# Varying a minibinder against an ArsR family transcriptional regulator

The target was an ArsR family transcriptional regulator from Haloarculaceae.

Target sequence: MPKPERDTKLGQALEALSDRYRRELLLALLAENPQDDDDRDPLDIIDPPEEPEVLETELFHKHLPKLEQMGYIEWDRDTGQIATGPNWEDIAPVIELIANHRGELPDGWV

Starting binder sequence: SREMRELLENFRELYEFGEALVRIKARVKGFSREEYQELRQEFRRAFAAHAARRIRELEEELRRQ

The two are predicted to dock like this:
Amino acid sequence: MPKPERDTKLGQALEALSDRYRRELLLALLAENPQDDDDRDPLDIIDPPEEPEVLETELFHKHLPKLEQMGYIEWDRDTGQIATGPNWEDIAPVIELIANHRGELPDGWV
Amino acid sequence: SREMRELLENFRELYEFGEALVRIKARVKGFSREEYQELRQEFRRAFAAHAARRIRELEEELRRQ
């Protein structure tokens, strides 16, 4: 195997997971396991913020485009909903690791 | 600046999170000491690059205010 692409994706995963809202979005998509509805409304996923208008601006202009560019989500601009994207399997093991080991992680990350 | 202090505190939290994930992955996957150290070093390089980008972005945002 000339290039272990999965081994070099840690930096991209770290970038995706560096923001609280992106973590919440990705964790919610994992909870859509085999019998789940894949489409989610990102405003329903996020815990209520102190400044919801700032959240909406950052979400739609920064976070969703970033996750979509990485291929971790698909974003339907007509419905506003998100689902897992074509590169979801590159980050899913990390998201599963987080979900399965919440008690071993620093407070405020789950 | 206040914004810079807040960013640095977020870096501390992200670093602790990333180190925990590295340890957990190494344990779950049964990594050798060498494999663990390689993953840890990769994480630290990725974190340093991330931090440098975020500082540069914040400095640019503050200049525009």

All structures and binding outcomes described here were predicted by computation, and none was measured.

## Candidate 1: L14E/E16R

In the binder's first helix, L14 lay against target L14, S18 and W109, while E16 only grazed target P106. L14E/E16R appeared to impair predicted binding severely.

No reliable bound structure emerged. A charge beside nonpolar target residues may have been costly, but the effects of the two mutations could not be separated. The starting design remained the best so far.

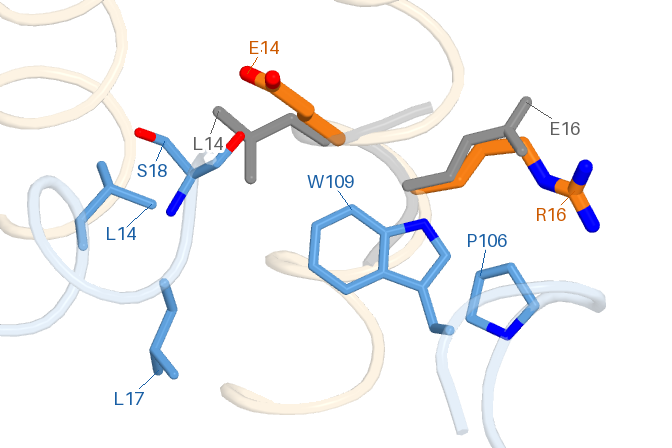
L14E/E16R laid onto the earlier pose, with old side chains gray, new ones orange, and target L14, L17, S18, P106 and W109 blue. Dashes in these pictures mark polar contacts in a single prediction; the text follows the consensus of the predictions, so the two can differ.

## Candidate 2: F17E

Binder F17, also in the first helix, rested on target I98, L105, P106 and W109. F17E seemed to hurt modelled binding badly and was discarded.

The binder could no longer be placed with confidence. This patch of the target is hydrophobic, so a carboxylate would probably lose contact with water and receive little in return.

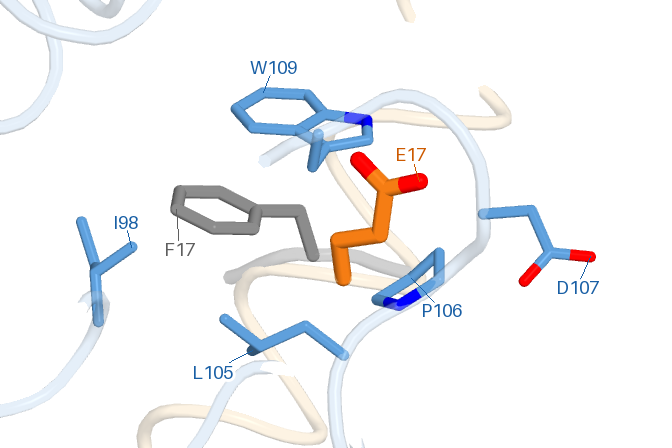
F17E laid onto the earlier pose, beside target I98, L105, P106, D107 and W109.

## Candidate 3: H50F/R54K

In the binder's second helix, H50 formed a hydrogen bond with target E15, and R54 had no consistent partner. Following H50F/R54K, the binder was predicted to bind more strongly, and both mutations were carried forward.

F50 packed against target L14 and E15. K54 lay against target E15 and formed a salt bridge with it, despite the like charge of target K66 nearby, and binder L14 gained contact with target L17. The added packing, the new ion pair or both could explain the gain.

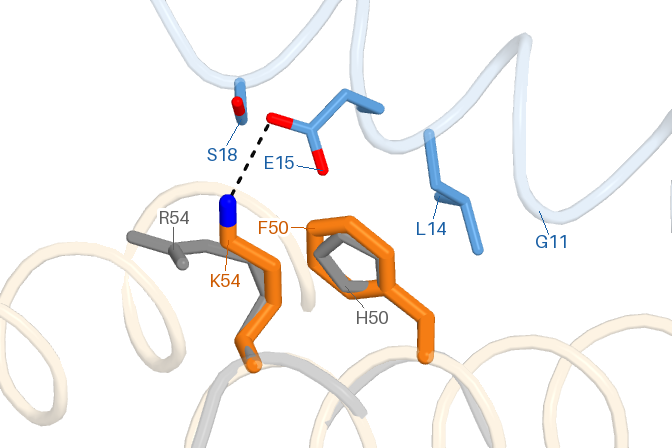
H50F/R54K with the old binder laid onto the new pose, near target G11, L14, E15 and S18.

## Candidate 4: I24M/R27M

Late in the first helix, binder I24 contacted target L97, H101, E104 and L105, and binder R27 made a salt bridge with target E104. The computed consequence of I24M/R27M was greatly weakened binding, so neither mutation was kept.

The prediction gave no dependable complex. Methionine cannot replace arginine's charge and is more flexible than isoleucine, so either change might have loosened this end of the interface.

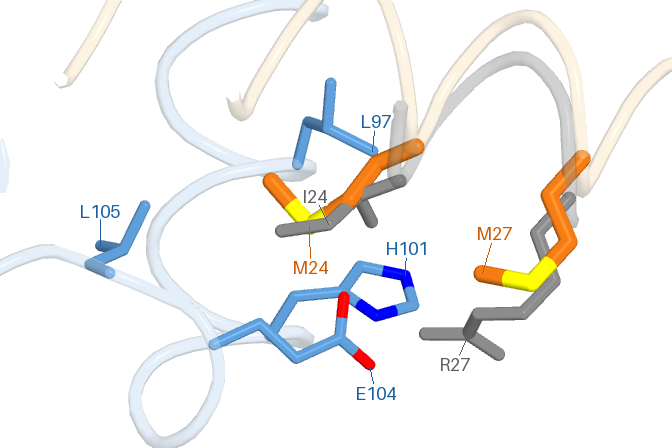
I24M/R27M beside target L97, H101, E104 and L105.

## Candidate 5: E13V/F50K

Binder E13, in the first helix, brushed target R23 and W109, while F50 sat against target L14 and E15. E13V/F50K appeared to impair predicted binding sharply, and the pair was dropped.

There was no trustworthy pose to inspect. A lysine charge pressed against target L14 is a plausible cause, although a contribution from E13V could not be excluded.

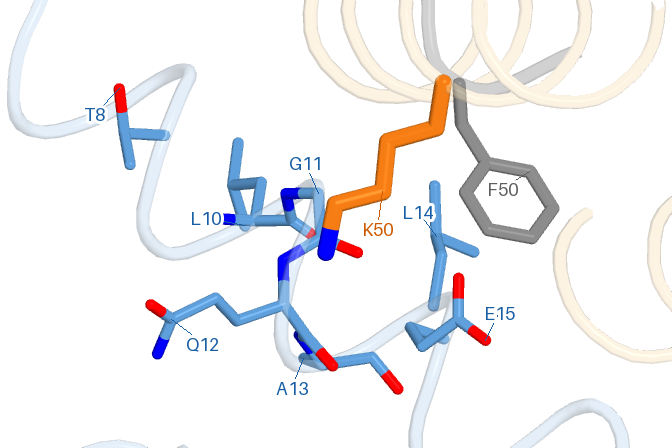
F50K laid onto the earlier pose, with target residues including L10, G11, L14 and E15.

## Candidate 6: F11L/K25A

In the binder's first helix, F11 made no lasting contact with the target, and K25 only skimmed target L97. F11L/K25A seemed to help modelled binding, and this candidate became the best design so far.

The contacts did not explain the gain. L11 and A25 engaged the target as little as their predecessors had, while binder L14 lost its packing with target L17, and binder K54 its packing with target E15. Alanine favors helices and may have steadied the fold, but neither mutation was tested alone.

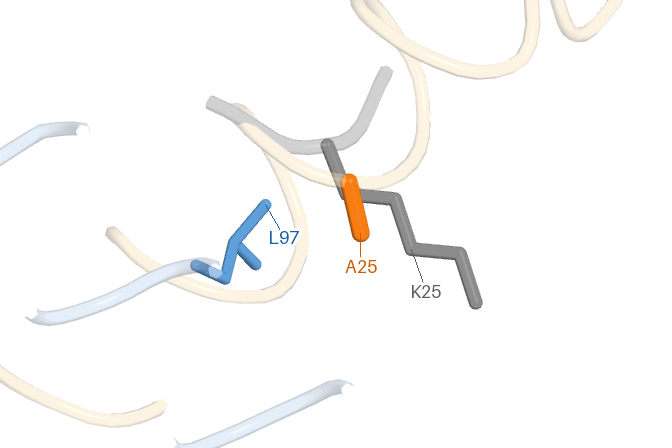
K25A beside target L97.

## Candidate 7: L21W

Binder L21, in the first helix, nestled among target L97, I98 and L105. Following L21W, the binder was expected to bind more weakly, so leucine was retained.

W21 contacted target V94 and L97 but no longer I98 or L105. Binder I24 also lost target L105, although binder F17 gained target L17. The indole ring was probably too bulky to settle where leucine had fitted.

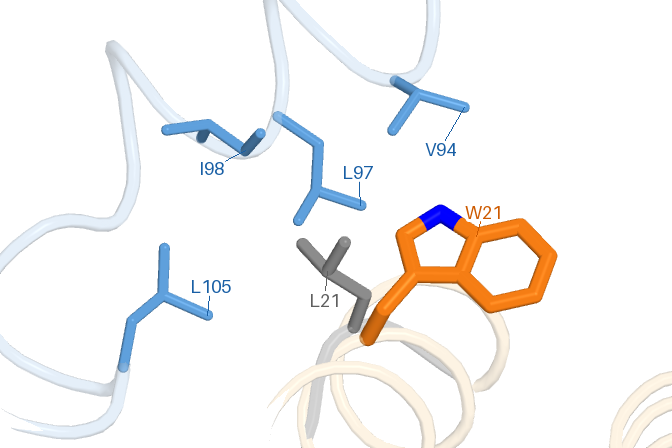
L21W among target V94, L97, I98 and L105.

## Candidate 8: F17A

In the best design so far, the ring of binder F17 lay against target I98, L105 and W109. The predicted consequence of F17A was strengthened binding, and the mutation was carried forward.

A17 packed against target P106 and W109. Binder L14 regained target L17, while binder I24 lost target L105. A methyl group may have let the helix seat more comfortably while keeping the site nonpolar. A hydrophobic patch does not always call for a large side chain.

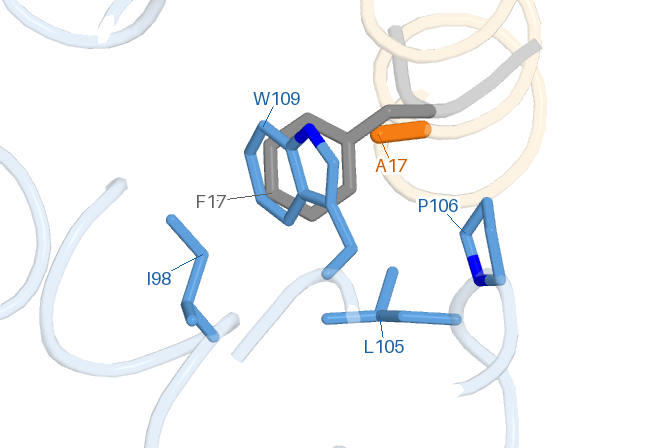
F17A beside target I98, L105, P106 and W109.

## Candidate 9: L14M/L21I

Binder L14 touched target L14, L17 and S18, and binder L21 touched target L97, I98 and L105. L14M/L21I appeared to have essentially no effect on predicted binding and was not adopted.

M14 kept target L14 and S18 but lost L17, and I21 traded target L105 for W109. Binder E13 and I24 gained packing with target W109 and L97, respectively. Nonpolar residues of similar size apparently redistributed the contacts at little net cost.

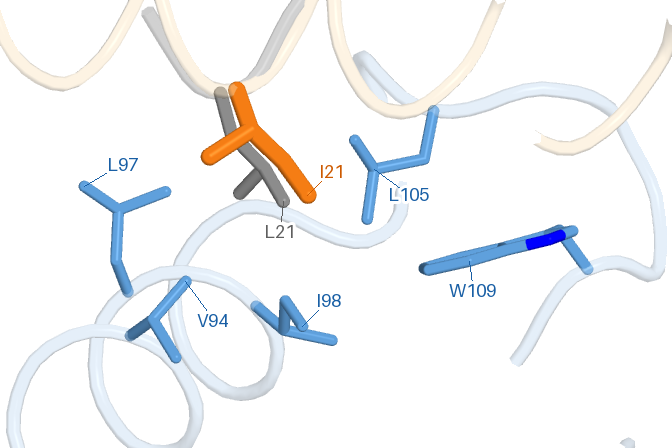
L21I among target V94, L97, I98, L105 and W109.

## Candidate 10: E42Q

Binder E42, in the second helix, lay along target R6 and formed a salt bridge with it. E42Q seemed to matter little for modelled binding, and E42 stayed.

Q42 made only glancing contact with target R6 and L10. The lost salt bridge probably contributed little, as is common when water competes for both charges.

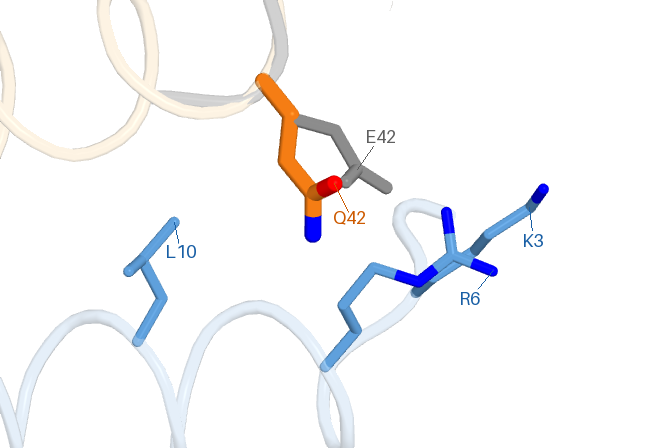
E42Q near target K3, R6 and L10.

## Candidate 11: F43L/F50L

In the second helix, binder F43 just reached target L14, and F50 covered target L14, E15 and S18. Following F43L/F50L, the binder was predicted to bind about as strongly as before, and both phenylalanines were retained.

Both leucines packed against target L14, and L50 also kept target E15. Binder E38 gained a salt bridge with target R6, while binder K54 came near the like charge of target R22. An aromatic ring did not seem essential at either position.

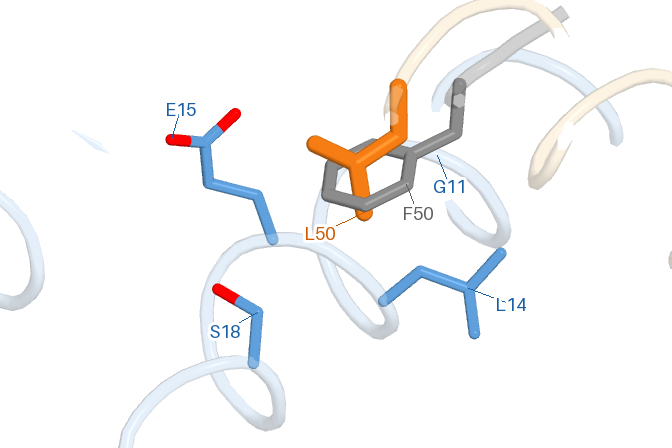
F50L beside target G11, L14, E15 and S18.

## Candidate 12: E13T/V28T

In the first helix, binder E13 lightly touched target P106 and W109, as V28 did target L97 and H101. The computed consequence of E13T/V28T was largely preserved binding, which left the best design so far unchanged.

The threonines made the same faint contacts. Both positions probably lay at the rim of the interface, where a small polar side chain is easily accommodated.

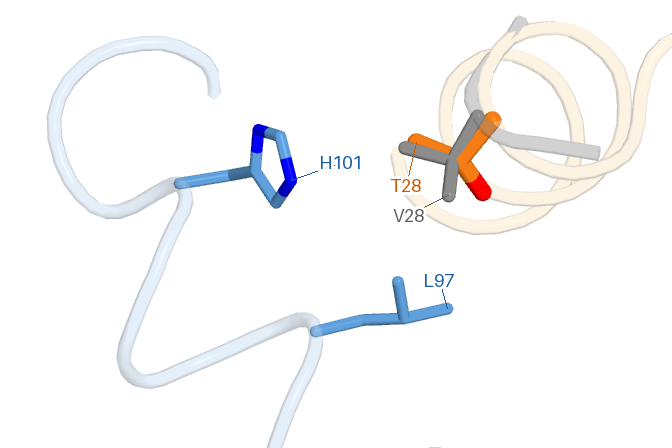
V28T near target L97 and H101.

## Candidate 13: A17Q

The methyl group of binder A17 rested on target P106 and W109. A17Q appeared to impair predicted binding, so alanine was kept.

Q17 held both contacts and added a hydrogen bond to the backbone of target P106. Binder E13 and L14 gained target W109, and binder A20 gained target P106, but binder L14 lost target L17. The cost of fitting a longer, polar side chain into a nonpolar site may have outweighed the added contacts.

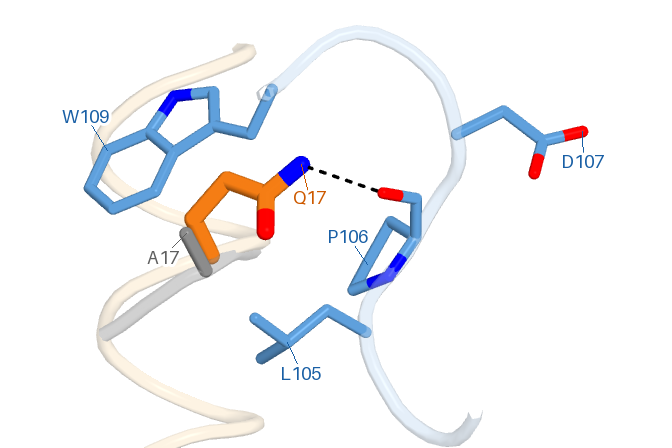
A17Q beside target L105, P106, D107 and W109.

## Candidate 14: E16L/F50H

Binder E16 grazed target P106, and binder F50 lay over target L14, E15 and S18. E16L/F50H seemed to make little difference to modelled binding and was not carried forward.

L16 remained marginal, H50 packed against target L14 and E15, and binder F43 settled against target L14. Tolerance of the original histidine suggested that R54K mattered in candidate 3, although the accompanying E16L left that inference uncertain.

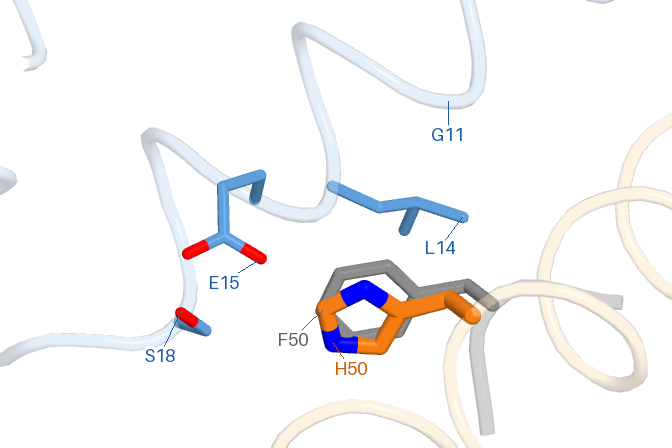
F50H beside target G11, L14, E15 and S18.

## Candidate 15: R45D

Binder R45, in the second helix, made slight contact with target P2. Following R45D, the binder was expected to bind about as strongly as before, and arginine stayed.

D45 had no regular partner on the target. Indifference to a charge reversal suggested that this side chain mostly faced solvent.

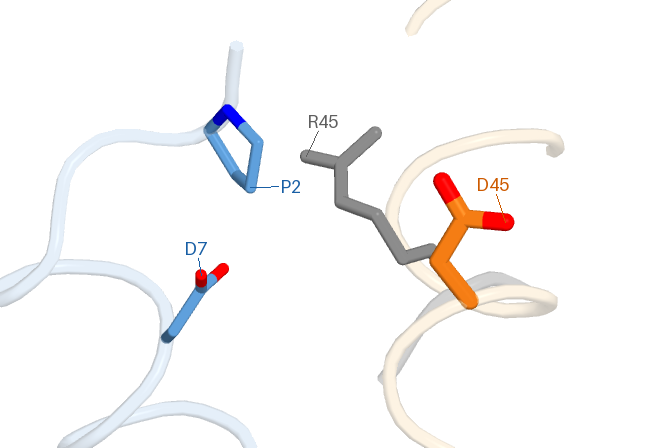
R45D near target P2 and D7.

## Candidate 16: A20L

Binder A20, in the first helix, scarcely reached target E104 and L105. The predicted consequence of A20L was roughly preserved binding, and the mutation was set aside.

L20 packed against target L105 and P106, and binder E16 also closed in on target P106. There was apparently room for a larger residue, but the extra packing brought no clear benefit.

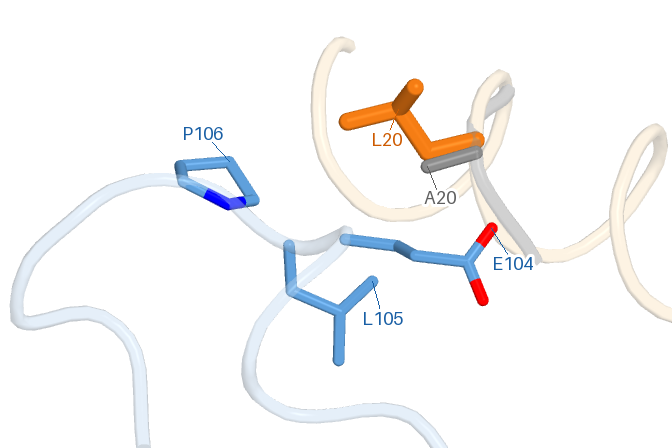
A20L beside target E104, L105 and P106.

## Candidate 17: L14D/R45K

Binder L14 lay against target L14, L17 and S18, while binder R45 brushed target P2. L14D/R45K appeared to have little effect on predicted binding and was not adopted.

D14 kept target S18, formed a salt bridge with target R23 and hydrogen-bonded to target W109. K45 found no stable partner, and binder N10 lost its hydrogen bond to the backbone of target S18. The new polar interactions probably offset the losses. A negative charge at binder position 14 was therefore tolerable in this design, and charge alone may not explain candidate 1.

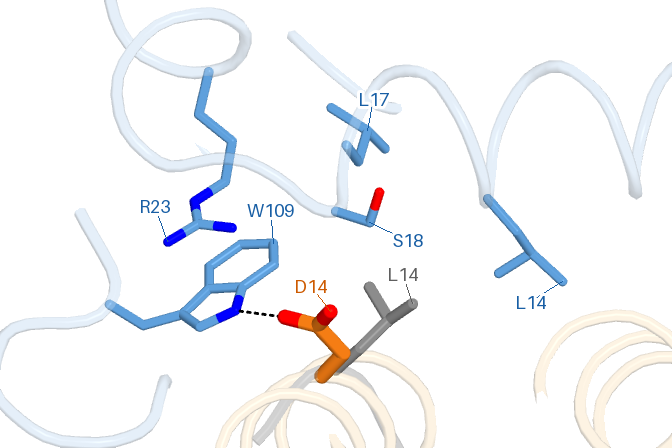
L14D among target L14, L17, S18, R23 and W109.

## Candidate 18: E16L/R45H

Binder E16 and R45 made light contact with target P106 and P2, respectively. E16L/R45H seemed not to matter much for modelled binding, and neither mutation was kept.

L16 still only skimmed target P106, and H45 made no persistent contact. This agreed with the earlier signs that both positions were peripheral.

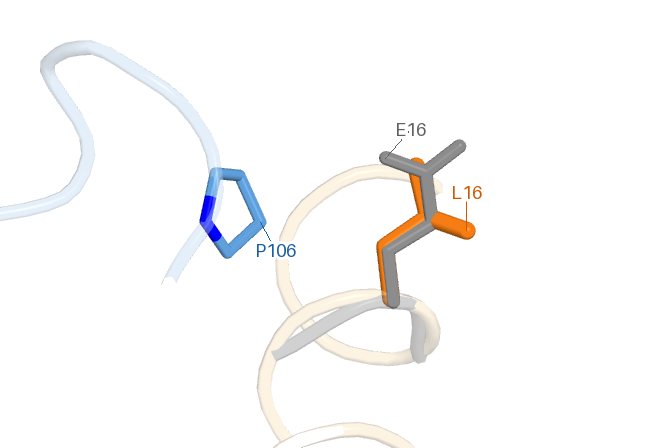
E16L beside target P106.

## Candidate 19: L21H/K54R

Binder L21 sat among target L97, I98 and L105, and binder K54 formed a salt bridge with target E15. Following L21H/K54R, the binder was predicted to bind far more weakly, and the pair was rejected.

No convincing bound arrangement was found. A polar imidazole in the hydrophobic cluster is a likely cause, but K54R also reversed part of candidate 3 and may have shared in the loss.

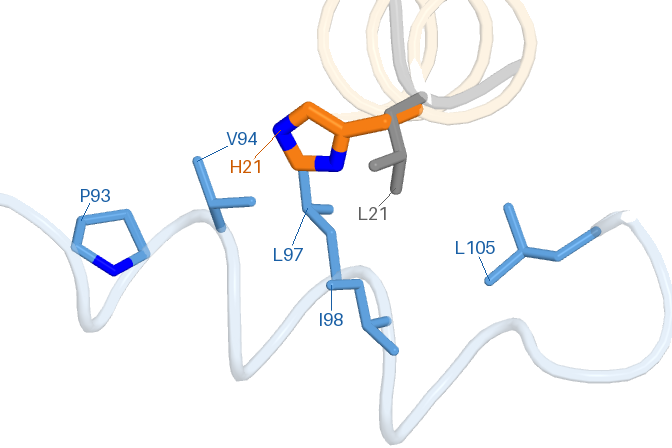
L21H laid onto the earlier pose, among target P93, V94, L97, I98 and L105.

## The final design and the target's preferences

Candidate 8 was the best design overall. It carried F11L/F17A/K25A/H50F/R54K, ranked far above the start in predicted binding, and had a confidently modelled interface.

Final binder sequence: SREMRELLENLRELYEAGEALVRIAARVKGFSREEYQELRQEFRRAFAAFAARKIRELEEELRRQ

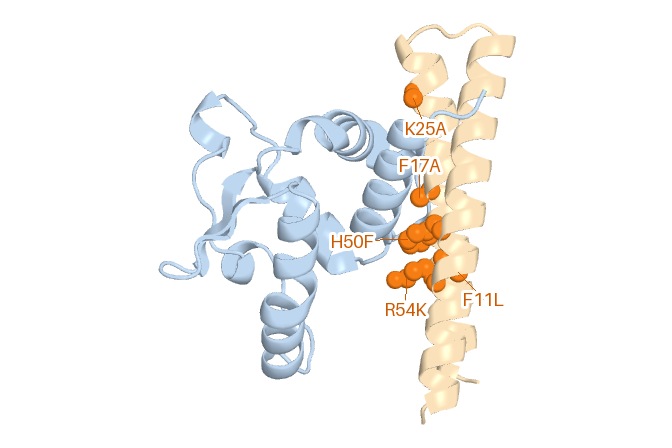
The whole final complex, with the target pale blue, the binder pale orange, and side chains that differ from the start as orange spheres.

On the binder's first helix, the predictions favored nonpolar side chains matched to the available space. Position 17 did best with alanine against target P106 and W109. Position 21 suited leucine against target L97, I98 and L105, with isoleucine tolerated. Binder I24 and R27, facing target H101 and E104, were best left in place, though they were changed only together. Binder position 14 accepted leucine or methionine for packing, or an aspartate that found polar partners. F11L/K25A was favored as a pair, for reasons the contacts did not reveal.

On the second helix, the predictions favored an uncharged residue at position 50 over target L14 and E15, whether phenylalanine, leucine or histidine. The best design paired it with K54, which joined binder R53 in forming salt bridges with target E15. Binder positions 20, 42 and 45 were indifferent to the changes tried.

The predictions argued against glutamate or glutamine at binder position 17 and tryptophan at 21. Less certainly, because each came with a second mutation, they also argued against glutamate at 14, histidine at 21 and lysine at 50.